Varying a nanobody against the nucleocapsid protein

The target was the nucleocapsid protein, or possibly a single domain of it.

Target sequence: MTLYEELNNALERVCRINIRFMGDQQHADELTENVSGPLERLRIGQASRRDMGVLCASGIVHEANLFGANIPNVIDEMIEKMKAEVQY

Starting nanobody sequence: EVQLVESGGGLVQAGGSLRLSCAASGFPVSKFVMYWYRQAPGKQRVVVASILKKGSTIYSNSVKGRFTISRDNAKNTVYLQMNSLKPEDTAVYYCARRGRMLFSTEFHWGQGTQVTVSS

The two are predicted to dock like this:
């Protein structure tokens, strides 16, 4: 899976857990809003270092890694992974 | 019923301009991420531009500075202004809506409008 696909799946898991099991729609909405720009730029291969920082701070990189994504915890390596992948 | 109807495509000489329109019905364009995609012959459909719910815009590198996505919420319409057109821009252009949730992989597509740029 691409970096985008891993983080998008992680976002879905976090949102569904917060809504279904914790009743916290507001947290799910705030998380989604916070990562919307960065994720969209990642999807098309154009995420910046700042975008990667937002994605890391959001917790979805950590969530993806709990499920075995093996995403590097170094922003420059995340950028290199994005550049090595074809995004659509 | 969700419907997207593209218009404004045609034949234009290199260096020229076109404005595409996407008339939406069944949902308010202001509440969804809206896109323009294009598909050149024999190639995959690829993103050209996006406009996010709050109105920020994102462009593929191949069109940045030449194309502008916009919307008119009162007319429920999304536009693509295409300037400085190149033969490489020749494609069928599709308007698209993403599903309600950002993580949705479900897209709703229009029928497409052909843009042909002659050298």

All structures and changes in binding described here were predicted by computer, and none was measured in the lab.

The first step was Arg98Phe in the binder's CDR3 (residues are numbered sequentially along each chain), and with it the binder was expected to bind less tightly. Arg98 had formed a salt bridge with the target's Glu40 and a hydrogen bond with its Tyr4, while lying near the like charge of its Arg43. The variant could not be placed reliably. Phenylalanine can make neither polar bond, which probably outweighed any relief from repulsion.

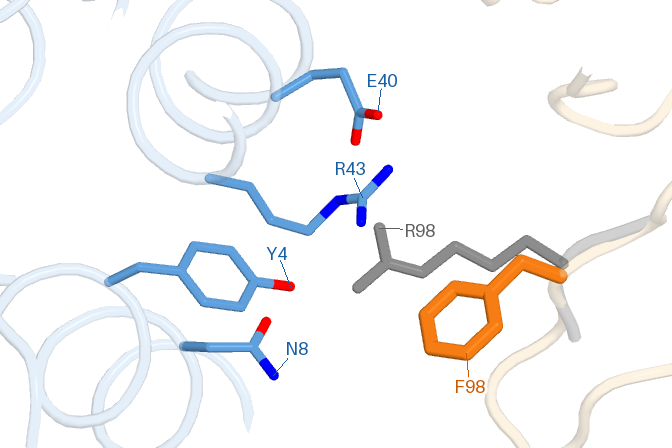
Arg98Phe overlaid on the starting pose, with the old side chain in gray, the new one in orange, and target residues Tyr4, Asn8, Glu40 and Arg43 in blue. Here and below, any dashes link polar atoms that lie close in one sampled model; only those that persist from model to model count as bonds in the text.

Where Tyr59Arg in CDR2 and Phe103Tyr in CDR3 were made together, predicted affinity slipped. Tyr59 had made a backbone hydrogen bond to the target's Gln46. Phe103 had made one to the target's Asn8, resting its ring against Leu11, Glu12 and Cys15. No dependable pose emerged. A hydroxyl may suit that partly greasy patch poorly, but the two mutations could not be judged separately.

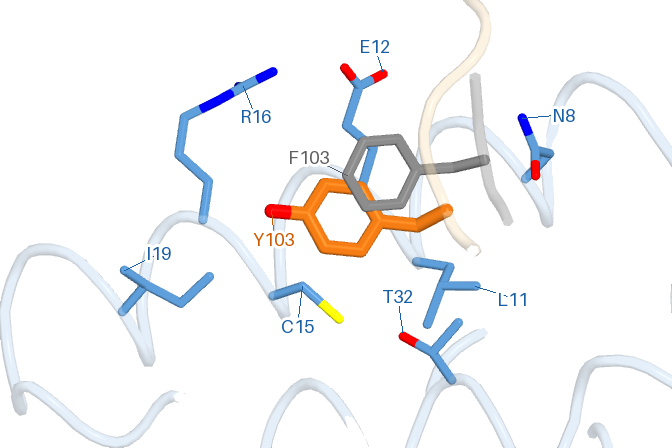
Phe103Tyr among target residues including Asn8, Leu11, Glu12 and Cys15.

For Lys54Gly in CDR2, the predicted outcome was a loss of affinity. The lysine had lain against the target's Glu33, and the variant's position on the target was uncertain. Glycine removes a positive side chain beside an acidic one and also loosens the backbone, and either could have mattered.

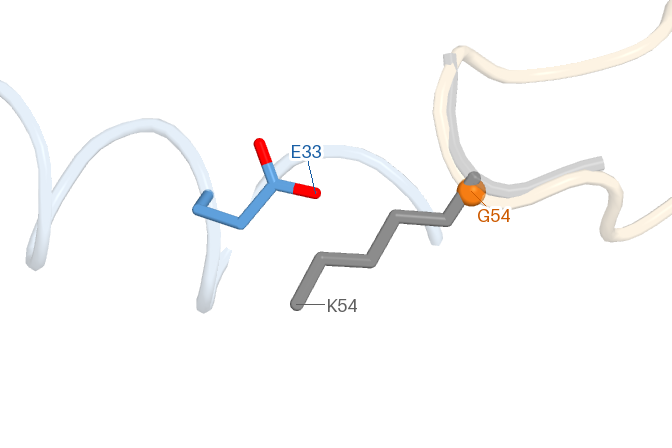
Lys54Gly beside the target's Glu33.

The complex with the binder bearing Tyr35Pro, in CDR1, was likely looser than with the starting design. Tyr35 had both pressed against the target's Glu40 and hydrogen bonded to it. The variant gave no trustworthy pose, but proline lacks the tyrosine's reach and hydroxyl, and it may also have distorted the local backbone.

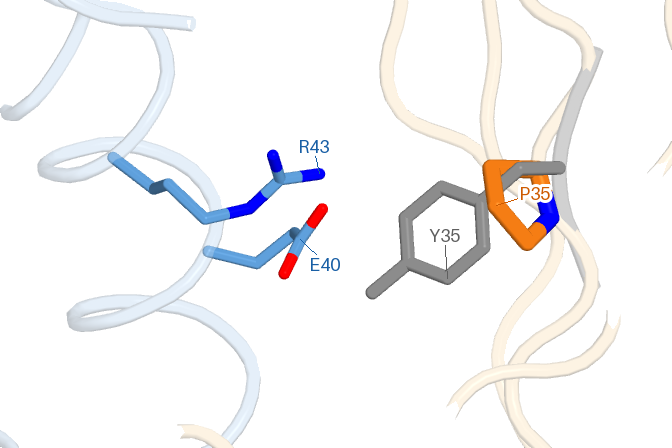
Tyr35Pro overlaid on the starting pose, with the target's Glu40 and Arg43.

The computed outcome of Arg98Asn for engagement of the target was a loss. The new contacts could not be read with confidence, but asparagine is short and neutral and cannot replace the salt bridge to the target's Glu40. Taken with Arg98Phe, this suggested that the position needed arginine's charge and length, and that neither bulk nor polarity alone would do.

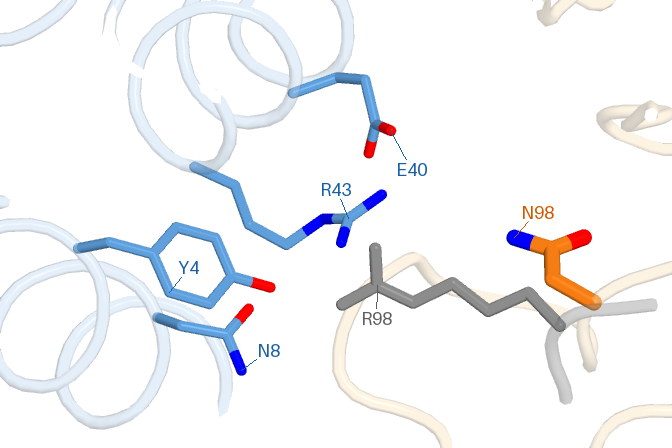
Arg98Asn with the target's Tyr4, Asn8, Glu40 and Arg43.

On the next prediction, Phe103Met would make binding weaker. Methionine kept the position hydrophobic, yet the binder found no well-defined placement. A flat, rigid ring may have covered the target's Leu11, Glu12 and Cys15 better than a flexible chain could.

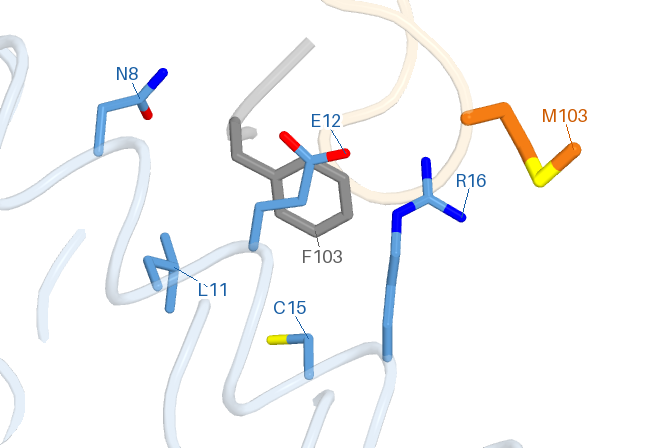
Phe103Met overlaid on the starting pose, with the target's Asn8, Leu11, Glu12, Cys15 and Arg16.

With Tyr35His in CDR1 and Leu102Trp in CDR3, the binder was expected to bind less tightly. Tyr35 had bonded to the target's Glu40, and Leu102 had sat against its Thr32 and Ser36. The variant's pose was unresolved. Histidine may have been too short or tryptophan too large, and this step could not distinguish the two.

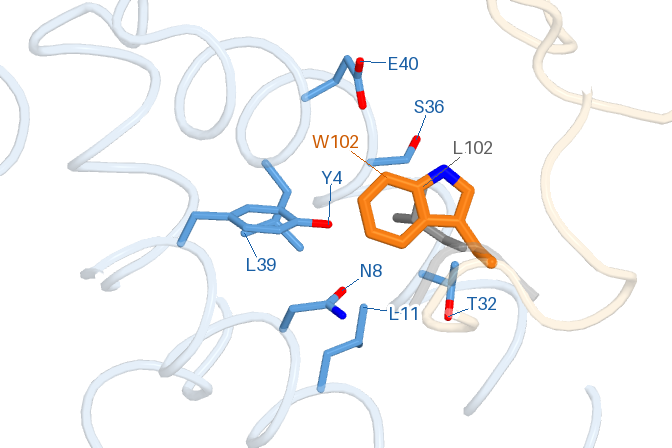
Leu102Trp among target residues including Leu11, Thr32, Ser36 and Leu39.

When Ser50Tyr was made in CDR2, modelled affinity fell. The serine had only grazed the target's Glu40, and no reliable arrangement was found with tyrosine, whose ring plausibly crowded the binder residues already gathered there. The starting design remained the current lead.

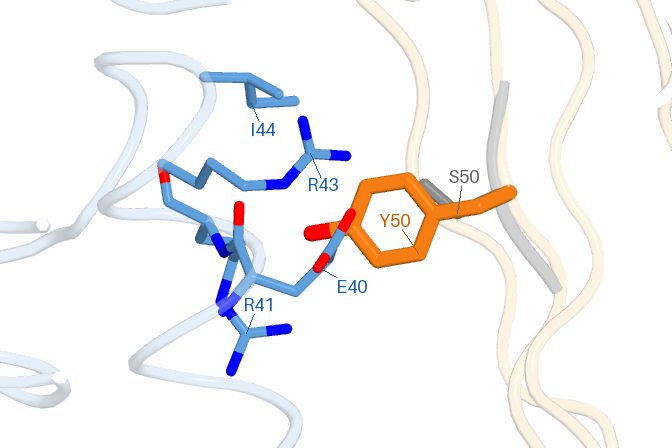
Ser50Tyr overlaid on the starting pose, with the target's Glu40, Arg41, Arg43 and Ile44.

For Leu102Val in CDR3, the predicted outcome was a large gain of affinity, and this variant became the current lead. Valine lay against the target's Thr32 and Ser36 just as leucine had, while the binder's Arg98 lost its hydrogen bond to the target's Tyr4. The contacts therefore did not explain the gain. One possibility is that a shorter, branched side chain let the loop fit the target helix more comfortably.

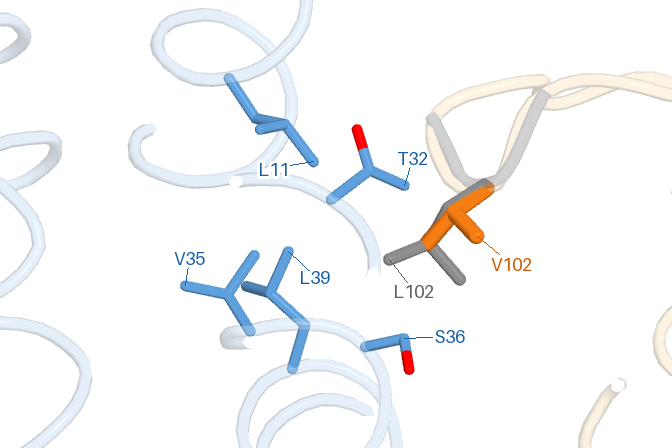
Leu102Val with the target's Leu11, Thr32, Val35, Ser36 and Leu39.

The complex formed after adding Tyr59Leu in CDR2 was likely tighter than with the current lead, and the mutation was carried forward alongside Val102. Leucine preserved the backbone hydrogen bond to the target's Gln46 and added no contact. The tyrosine ring thus seemed dispensable, though the contacts gave no reason for preferring leucine.

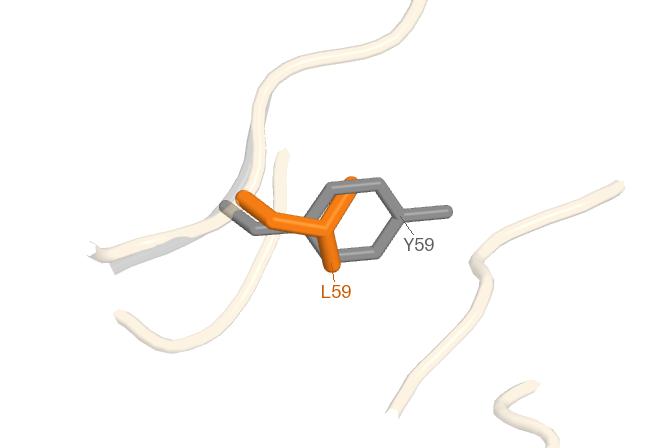
Tyr59Leu, with no target residue near enough to be drawn.

The predicted outcome of Val33Ile in CDR1 and Met101Phe in CDR3 was improved engagement of the target, and both joined the current lead. Neither original residue had touched the target consistently. Ile33 now brushed the target's Ser36, while Phe101 still made no lasting contact. The larger side chains may have steadied the binder's loops, but neither mutation could be credited alone.

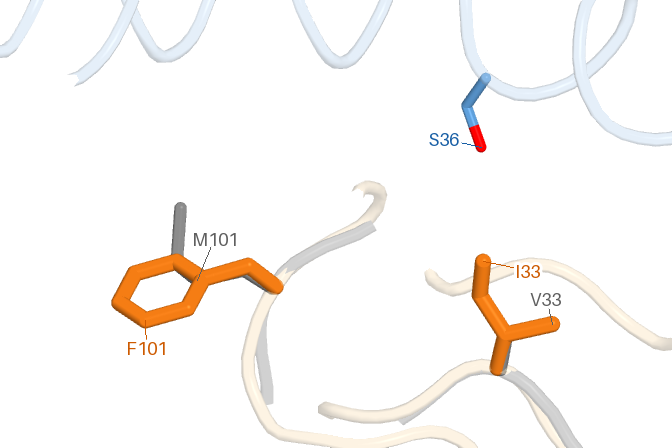
Val33Ile and Met101Phe with the target's Ser36.

As modelled, Leu52Phe and Ile58Leu together would make binding much weaker. Both lie in CDR2, and in the current lead Leu52 rested against the target's Glu40, and Ile58 against its Glu40 and Arg41. The variant had no convincing pose. Both replacements were still hydrophobic, so size or shape at one or both positions was the probable problem.

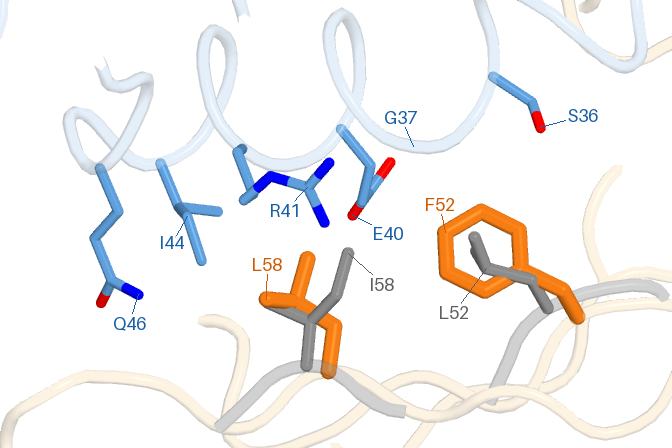
Leu52Phe and Ile58Leu among target residues including Glu40, Arg41 and Ile44.

With Tyr35His alone, the binder was expected to bind far less tightly than the current lead. Tyrosine's hydrogen bond and close fit to the target's Glu40 gave way to glancing contact with Glu40 and Arg43. The binder's Asn61 also lost a hydrogen bond to the target's Gln46. In keeping with the proline result, the position appeared to need a side chain long enough to deliver a hydrogen bond to the glutamate.

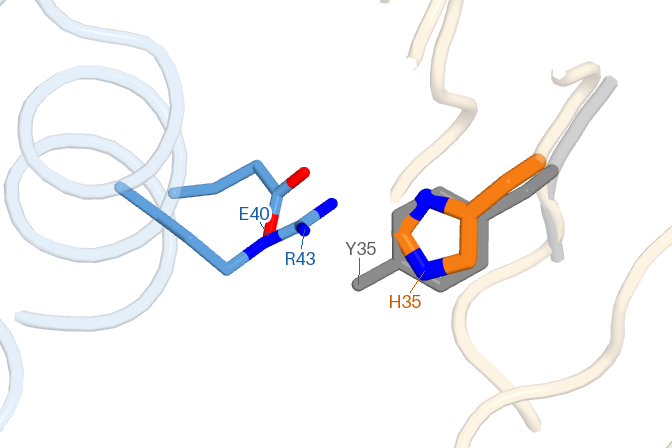
Tyr35His with the target's Glu40 and Arg43.

Where Ser50Lys in CDR2 and Phe103Lys in CDR3 were combined, computed affinity dropped steeply. In the current lead, Ser50 sat snugly against the target's Glu40 and hydrogen bonded to it, while Phe103 still covered the target's Leu11, Glu12 and Cys15. Each site had a glutamate nearby to attract a lysine, yet the variant could not be positioned with any certainty. Crowding at position 50, loss of the ring at 103, or both may have outweighed that attraction.

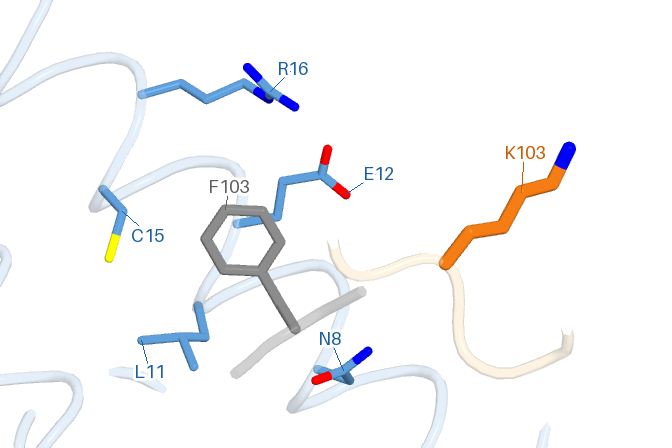
Phe103Lys overlaid on the current lead's pose, with the target's Asn8, Leu11, Glu12, Cys15 and Arg16.

For Lys54Arg in CDR2 with Val102Pro in CDR3, the prediction was a large loss of affinity. Arg54 stayed against the target's Glu33 and gained a salt bridge to it. Pro102 kept valine's contact with the target's Thr32 but lost Ser36, and the binder's Ser50 no longer fitted closely against the target's Glu40. Proline may have bent the loop unfavorably, although neither mutation was tested alone. The new salt bridge was not enough to carry the pair.

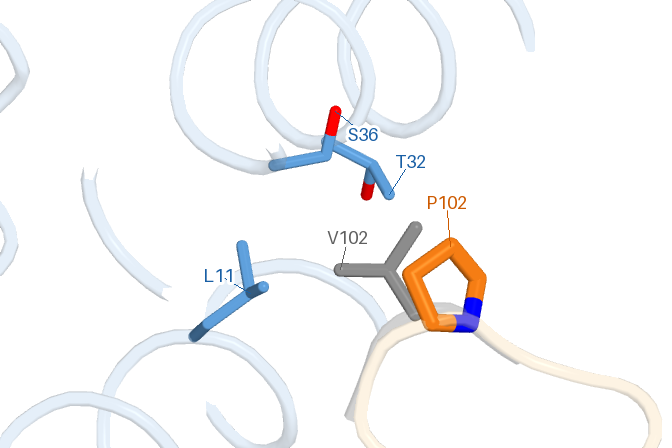
Val102Pro with the target's Leu11, Thr32 and Ser36.

The modelled outcome of Thr105Ser in CDR3 was a loss of engagement, leaving the current lead unchanged. Threonine had lightly touched the target's Asn8, whereas serine made no consistent contact, and the binder's Ser50 again lost its close fit to the target's Glu40. Threonine's extra methyl group may have helped to hold the loop in shape.

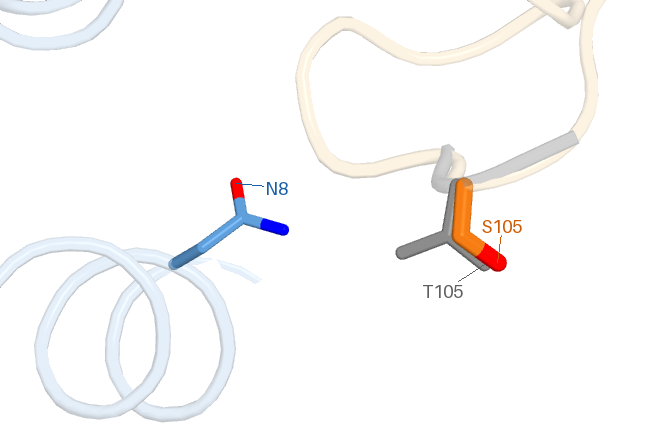
Thr105Ser beside the target's Asn8.

The best design overall carried Val33Ile, Tyr59Leu, Met101Phe and Leu102Val. It was predicted to bind far better than the starting nanobody, and its interface was modelled with confidence.

Final nanobody sequence: EVQLVESGGGLVQAGGSLRLSCAASGFPVSKFIMYWYRQAPGKQRVVVASILKKGSTILSNSVKGRFTISRDNAKNTVYLQMNSLKPEDTAVYYCARRGRFVFSTEFHWGQGTQVTVSS

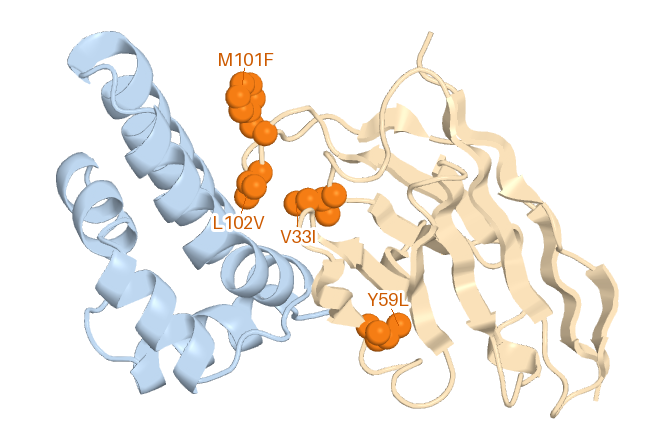
The whole final complex, with the target in pale blue, the binder in pale orange and the side chains that differ from the start as orange spheres.

The predictions favored a binder that surrounded the target's Glu40. That meant tyrosine at binder position 35 for a hydrogen bond, arginine at 98 for a salt bridge, a small hydrogen-bonding serine at 50, and Leu52 and Ile58 fitted alongside. Arg98 also reached the target's Tyr4 again in the final design. Elsewhere in CDR3, they favored phenylalanine at 103 over the target's Leu11, Glu12 and Cys15, and a compact valine at 102 against its Thr32 and Ser36.

Around these positions, the binder's Lys54 lay against the target's Glu33, and its Leu59 and Asn61 made backbone hydrogen bonds to the target's Gln46. Framework residues Tyr37 and Val47 met the target's Arg43 and Ile44 respectively, though like Asn61 they were never varied. Thr105 and the pairing of Ile33 with Phe101 were also preferred, despite little direct contact.

The predictions argued against removing the charge at 98, shortening the side chains at 35 or 54, putting a bulky residue at 50, or giving up the ring at 103. Tryptophan or proline at 102, tyrosine or lysine at 103, and the reshaping of 52 and 58 were disfavored too, but only in paired mutations, so those warnings are less certain.